User: How can a small protein grip a surface where greasy side chains lie among charged ones? My target is an ArsR family transcriptional regulator, and my binder is a 91-residue minibinder.

Target: MTTLEGHASREIRGRIMKILKLNYPQQTGDKLIAEILLDAQYSTSPAAVETHLIYLREKGYITLEEAECLGVSRKLAKLLPKGIDLIEGNIPQDVGVDLDG

Starting binder: SPRWERNAREFLELMRLARKQEISIEEFKERGLGLIKNLSEKEFKLALKYVMKREGLGFDVSKQEGSLPEIKQRMVEAAAFVVELRIARLQ

This is the structural model for those sequences.
């Protein structure tokens, strides 16, 4: 993963936002997000997905919740209103989140 | 290997086939339920854990109410939803 602001990272974060929109208002787990991205042939990893989710949370676009069931830990993501507004074009575009890719 | 483990592996294979659209979602639900409906509660939880470690399925059995058969049905429906979400990934 290009840590900074590589084209791939911005595209992956945009795709994550779209995945969360598809499942909204339900939470989506980090492992499922990673599997969907790999199905779509993005070059990524579970660790990279967690980094992107933290990025999106810090920008105020999503919540992240820790969950555990039967000894299996997951991070659960869900769009916040600001994230919905970003996807719908109701606030200025964010160069770190490429929604057109 | 234990029956619950073999059934969990087969459940994962059914999820893969449904994801690839080689079987329908309805066929997945029917055959998937068949793999778990005769498992004891302990066996069901072991199979569920096995599936959750290998797929993005999130199903919190501790928050489910109702009979064991109803909980099993809801688990299969949750897995079907995961499959459907993965099928829609390209939109």
């Amino acid at each position: 993963m290009t840590t900074l602001e590589g084209h791939a990272s911005r595209e992956i974060r945009g795709r994550i936002m779209k995945i969360l929109k598809l499942n909204y208002p339900q939470q989506t787990g980090d492992k499922l997000i990673a599997e969907i991205l790999l199905d779509a042939q993005y070059s990524t990893s579970p660790a990279a997905v967690e980094t992107h989710l933290i990025y999106l949370r810090e920008k105020g676009y999503i919540t992240l919740e820790e969950a555990e069931c039967l000894g299996v830990s997951r991070k659960l993501a869900k769009l916040l209103p600001k994230g919905i507004d970003l996807i719908e074009g109701n606030i200025p575009q964010d160069v770190g989140v490429d929604l057109d890719g | 290997s234990p029956r619950w483990e073999r059934n969990a592996r087969e459940f994962l294979e059914l999820m893969r086939l449904a994801r690839k659209q080689e079987i329908s979602i309805e066929e997945f639900k029917e055959r998937g339920l068949g793999l778990i409906k005769n498992l004891s509660e302990k066996e069901f939880k072991l199979a569920l854990k096995y599936v959750m470690k290998r797929e993005g399925l999130g199903f919190d059995v501790s928050k489910q109410e109702g009979s064991l058969p109803e909980i099993k049905q809801r688990m299969v429906e949750a897995a079907a939803f995961v499959v459907e979400l993965r099928i829609a990934r390209l939109q």

Model: It has to cover nonpolar surface without stranding charges away from water or a partner. Every structure and outcome here is a computed prediction, with no assay behind it. Initially, the binder's third helix and the following loop lie against target C69, L70 and V72, while its fourth helix meets target L32, I36 and the acidic E35 and D39.

User: The first step is R to K at binder position 89, where the fourth-helix arginine rests against target D39. Is the effect on affinity positive, negative, or null?

Model: Null, by prediction. Lysine also meets target D39, probably because both side chains are long and positive. The starting design stays.

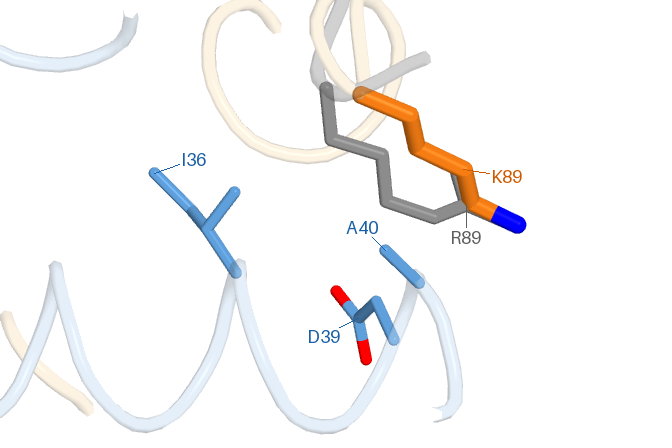
R to K at 89 near target I36, D39 and A40, with the old side chain gray, the new one orange and target residues blue. Only one of the repeated predictions is pictured each time, with dashes for its possible hydrogen bonds; the description keeps to bonds found in a majority of the models.

User: Suppose that arginine beside target D39 changes instead from R to Y at position 89. Which direction would binding move?

Model: Far upward, the predictions say, making this the best design so far. Tyrosine contacts target I19, L22, I36 and A40, and binder L85 gains target L22. The ring likely covers a hydrophobic patch that neither charged residue suits. Y89 is carried forward.

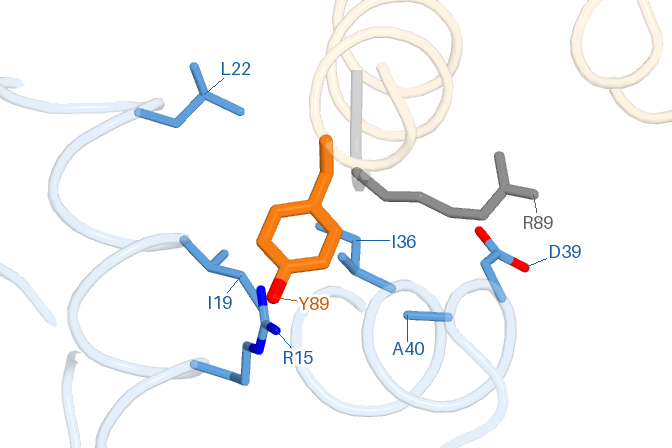
R to Y at 89, with target I19, L22, I36, D39 and A40.

User: What verdict would you give S to E at position 62, a loop serine without lasting target contact?

Model: Neutral; computed binding is flat, so serine stays. Glutamate only grazes target C69 and L70, probably too lightly to matter.

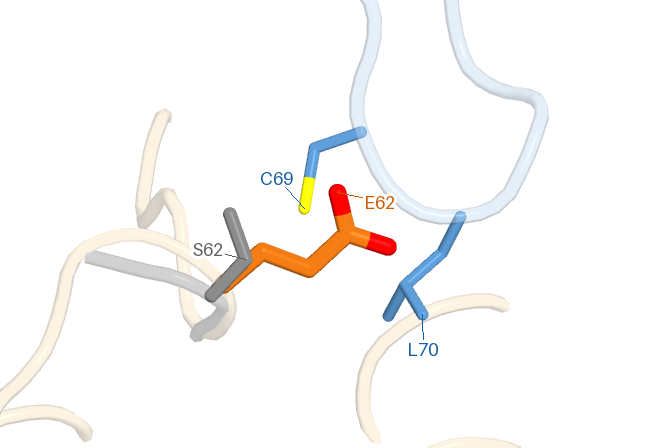
S to E at 62, with target C69 and L70.

User: In the binder's loop, the G56 backbone hydrogen-bonds to target E35 and R74, and D60 touches target C69. After G to L at position 56 and D to L at position 60, is binding more or less avid?

Model: Far less avid, as modelled, and both are dropped. The variant cannot be placed reliably on the target. Leucine may crowd the glycine's spot, or the loop may need its aspartate; this step cannot separate the two.

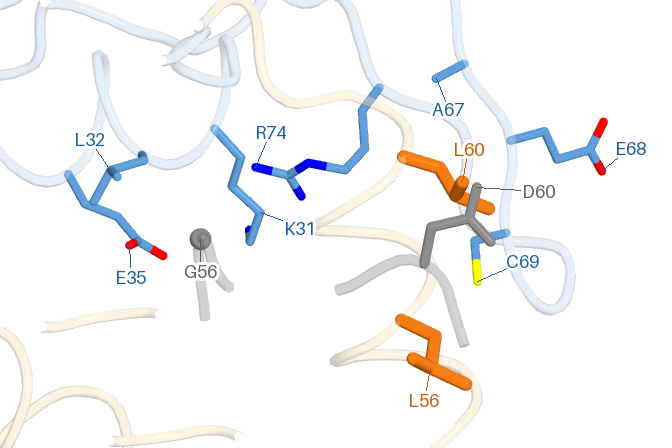
G to L at 56 and D to L at 60, overlaid on the earlier pose, with target L32, E35, C69 and R74.

User: Take G to Y at position 58, a loop glycine that just brushes target R74. Is the effect positive, negative, or null?

Model: Strongly positive for predicted affinity, and Y58 joins the best design so far. Tyrosine lies against target A67, E68, C69, R74 and L76 and hydrogen-bonds to the backbone of E68 and C69. Binder M52 loses target C69, but the ring probably more than compensates by covering strand surface that glycine leaves open.

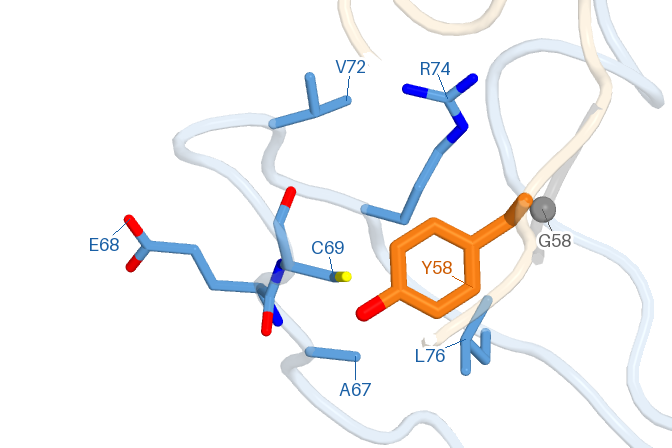
G to Y at 58, with target A67, E68, C69, R74 and L76.

User: Binder L57 hydrogen-bonds through its backbone to target R74. With L to K at position 57, where would binding go?

Model: Sharply downward, by prediction, so leucine stays. No dependable bound arrangement emerges. A positive charge may be unwelcome near target K31 and R74, or leucine may support the loop's shape.

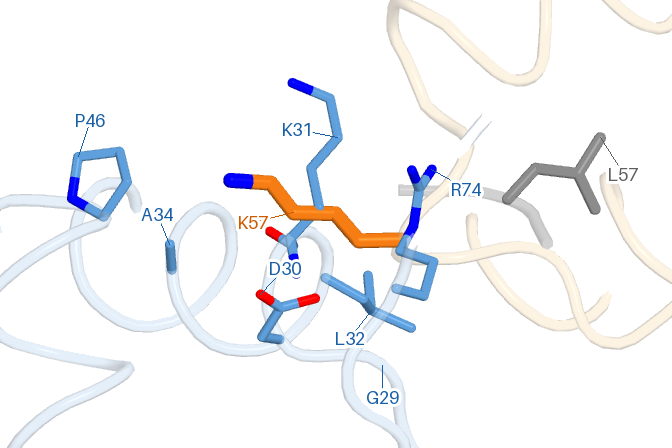
L to K at 57, overlaid on the earlier pose, with target K31, L32 and R74.

User: What is your verdict on F to Y at position 59, where the loop phenylalanine hardly reaches target C69?

Model: Neutral; expected binding is level, and F59 remains. Tyrosine makes the same faint contact, so its hydroxyl apparently finds nothing useful.

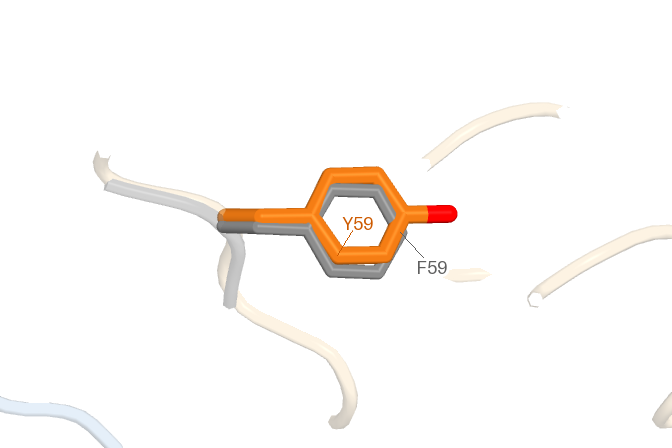
F to Y at 59, with no target residue close enough to draw.

User: Binder R19, in the first helix, skims target D39. After R to N at position 19, does the binder hold more or less avidly?

Model: Apparently neither, as computed, and arginine stays. Asparagine has no steady target contact, suggesting the original touch contributes little.

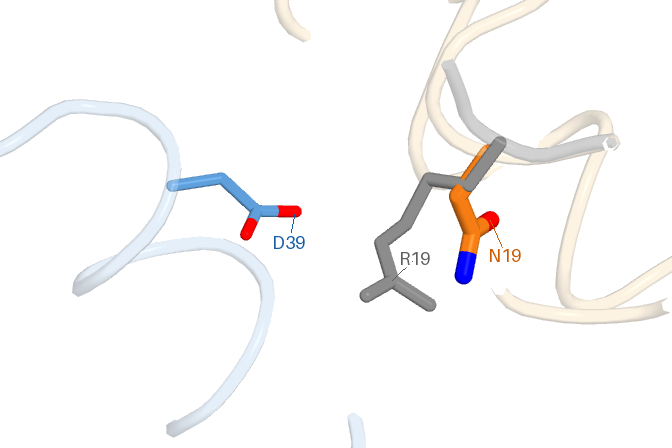
R to N at 19, with target D39.

User: Binder E55 sits near the like-charged target E35, and its backbone bonds to target R74. Is E to Y at position 55 positive, negative, or null?

Model: Null in the predictions, so it is not kept. Tyrosine preserves the backbone bond, and binder R19 gains a salt bridge to target D39. Removing the repulsion seems insufficient, unless the bulky ring cancels a benefit.

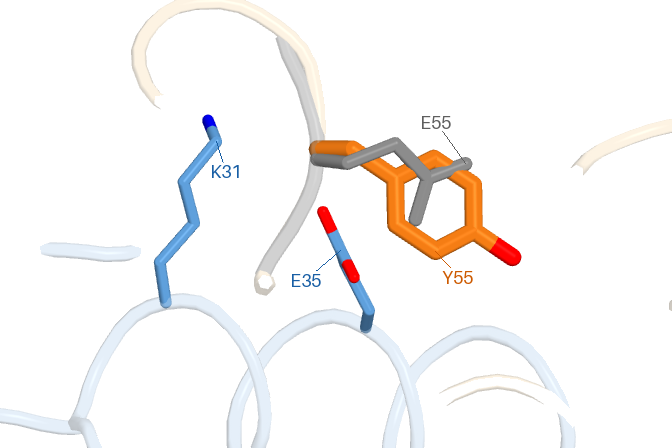
E to Y at 55, with target K31 and E35.

User: Suppose that same glutamate changes from E to S at position 55, together with F to Q at position 81, whose fourth-helix ring contacts target N23 and Q26. Which way would binding move?

Model: Upward, by prediction, and both enter the best design so far. Serine keeps the backbone bond to target R74, while glutamine only brushes target Q26. Binder R19 forms a salt bridge with target D39, but it does so with tyrosine at 55 too, so that alone is no explanation. A small neutral residue at 55, a polar one at 81, or both may help.

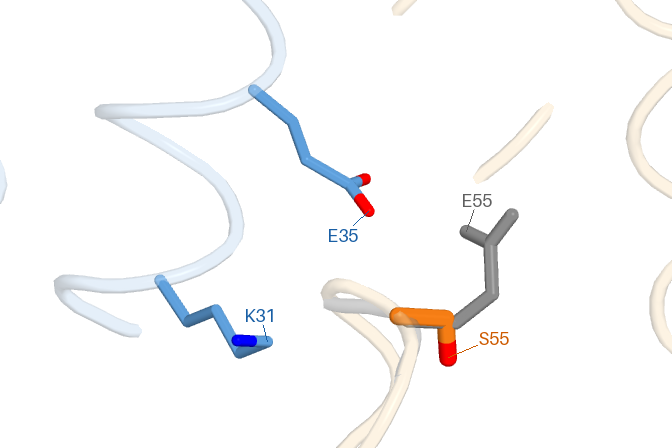
E to S at 55, with target K31 and E35.

User: How would you judge G to N at position 56 with F to Y at position 59? The glycine's backbone bonds to target E35, and the phenylalanine grazes target C69.

Model: Unfavourable; modelled binding goes down, and neither is kept. Asparagine presses against target L32 and E35 without the backbone bond, and new contacts elsewhere do not rescue it. Tyrosine remains peripheral and is neutral alone in an earlier design, so suspicion falls on replacing glycine.

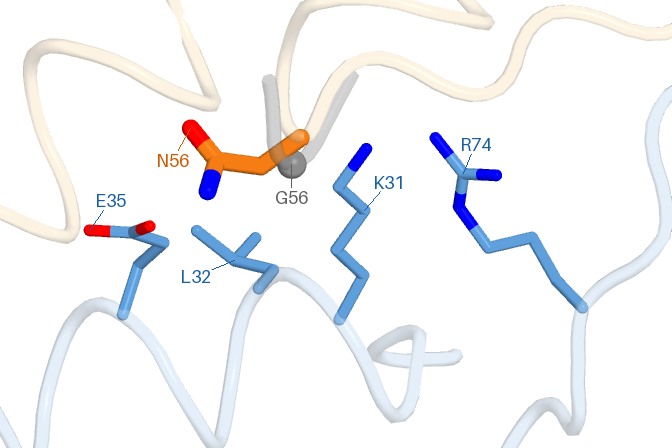
G to N at 56, with target K31, L32, E35 and R74.

User: Binder M52, in the third helix, touches target L70 and V72, while Y58 covers the target's strands and bonds to their backbone. After M to N at position 52 and Y to F at position 58, is binding more or less avid?

Model: Neither, by prediction, so M52 and Y58 stay. Asparagine loses target L70 but retains V72 and a backbone bond to R74. Phenylalanine contacts target A67, E68, C69, V72 and R74 without tyrosine's hydrogen bonds. The ring probably matters more than the hydroxyl, though the substitutions could offset each other.

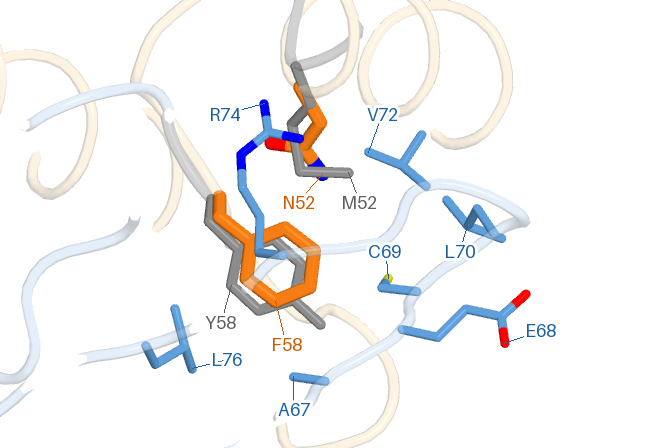
Y to F at 58 and M to N at 52, with target A67, C69, L70, V72 and R74.

User: Binder Y89 sits on target I19, L22, I36 and A40. Is the effect of Y to F at position 89 positive, negative, or null?

Model: Null for computed affinity, and tyrosine is retained. Phenylalanine keeps target I19, L22 and I36, trading A40 for R15 and K18. Either aromatic ring seems able to cover this patch.

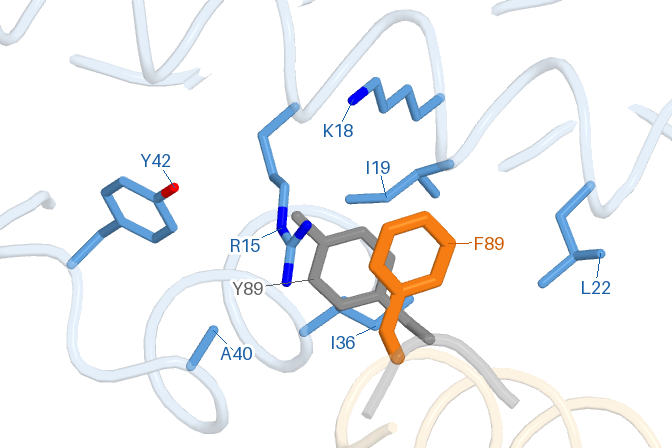
Y to F at 89, with target R15, K18, I19, L22, I36 and A40.

User: If the best design so far acquires V to I at position 61, where the loop valine leans on target L70, where would binding go?

Model: Probably nowhere; it is predicted to stay flat, and valine remains. Isoleucine meets the same target leucine, so its extra carbon likely buries little more.

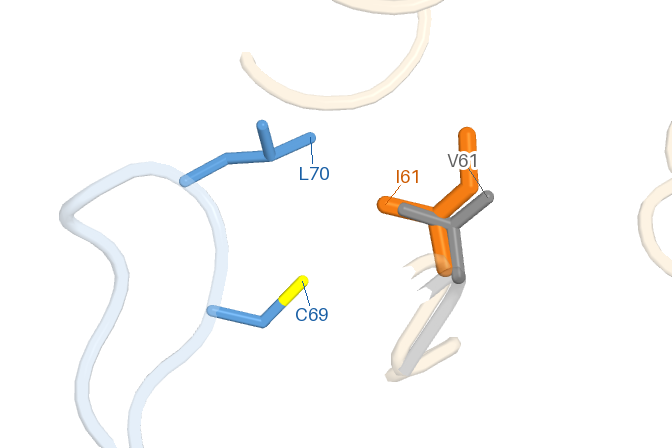
V to I at 61, with target C69 and L70.

User: What verdict does Y to P at position 58 get? The tyrosine lies on target A67, C69, R74 and L76.

Model: Very unfavourable; predicted binding falls steeply, so Y58 stays. Proline makes only a backbone bond to target R74, and binder S55 and G56 lose their backbone bonds to target R74 and E35. It probably both uncovers the strands and bends the loop out of register.

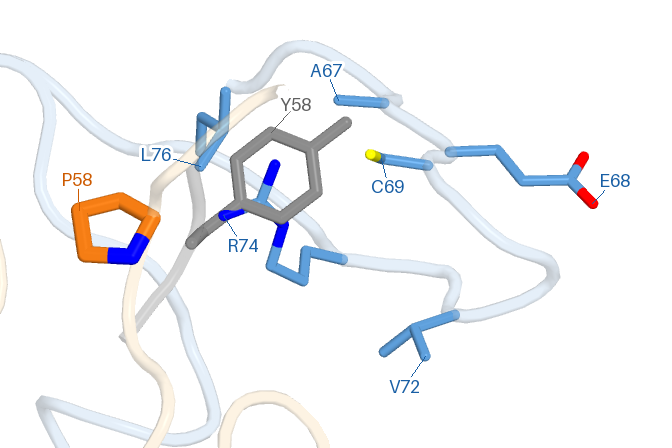
Y to P at 58, with target A67, C69, R74 and L76.

User: Binder L57 has its backbone bond to target R74, and F59 its glancing touch on target C69. After L to K at position 57 and F to L at position 59, is binding more or less avid?

Model: Less avid, as modelled, and the pair is dropped. Both contacts persist, so they do not explain the loss. Lysine is the likelier cause, since it also harms an earlier design on its own.

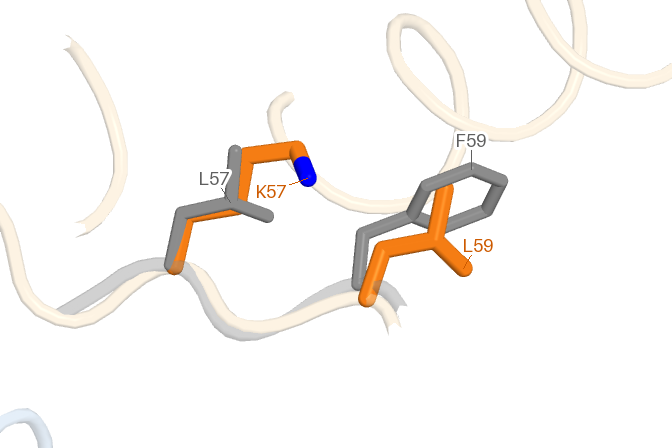
L to K at 57 and F to L at 59, with no target residue near enough to draw.

User: Binder Q81 lightly touches target Q26. Is Q to K at position 81 positive, negative, or null?

Model: Null, by prediction, and glutamine stays. Lysine touches target Q26 just as lightly, probably leaving its charge in water.

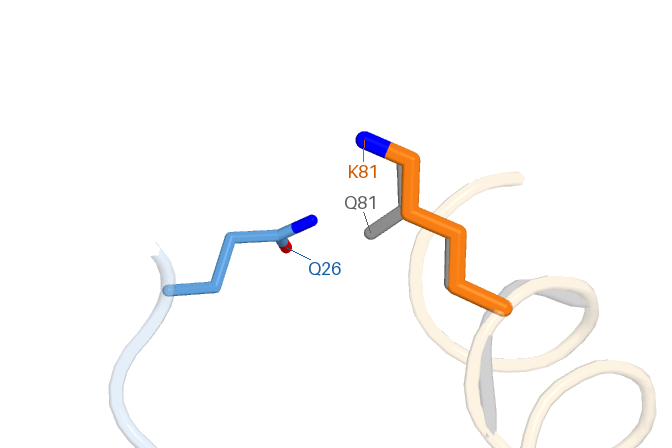
Q to K at 81, with target Q26.

User: Which design comes out best overall?

Model: The one carrying S55, Y58, Q81 and Y89. It is predicted to bind far better than the start, with a confidently modelled interface.

Its sequence: SPRWERNAREFLELMRLARKQEISIEEFKERGLGLIKNLSEKEFKLALKYVMKRSGLYFDVSKQEGSLPEIKQRMVEAAAQVVELRIAYLQ

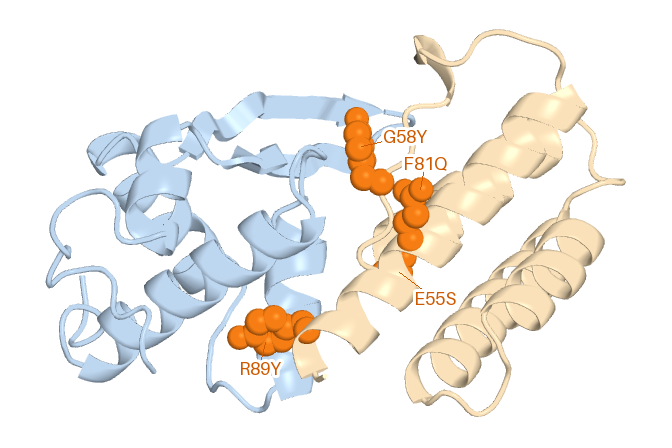
The whole final complex, with the target pale blue, the binder pale orange and side chains that differ from the start as orange spheres.

User: What does this target want from a binder?

Model: The predictions favour aromatic rings at two binder positions: 89, on the helical patch of target I19, L22 and I36, and 58, on the strands around target A67, C69 and R74. Tyrosine serves at both. Phenylalanine does about as well at 89, and possibly at 58.

They also favour a loop whose backbone at binder 55 to 57 can hydrogen-bond to target E35 and R74, with glycine at 56 and leucine at 57. Serine at 55 and glutamine at 81 help as a pair. In the modelled interface, binder L48, M52 and V61 surround target L70, binder V82 and L85 cover target L32, and binder R86 pairs with target E35 and D39, although most of these go unvaried.

The substitutions to avoid cluster in the binder's loop: proline at 58, lysine at 57 and probably larger residues at 56. Those tried singly at the binder's peripheral positions 19, 59, 62 and 81 leave predicted binding about where it is.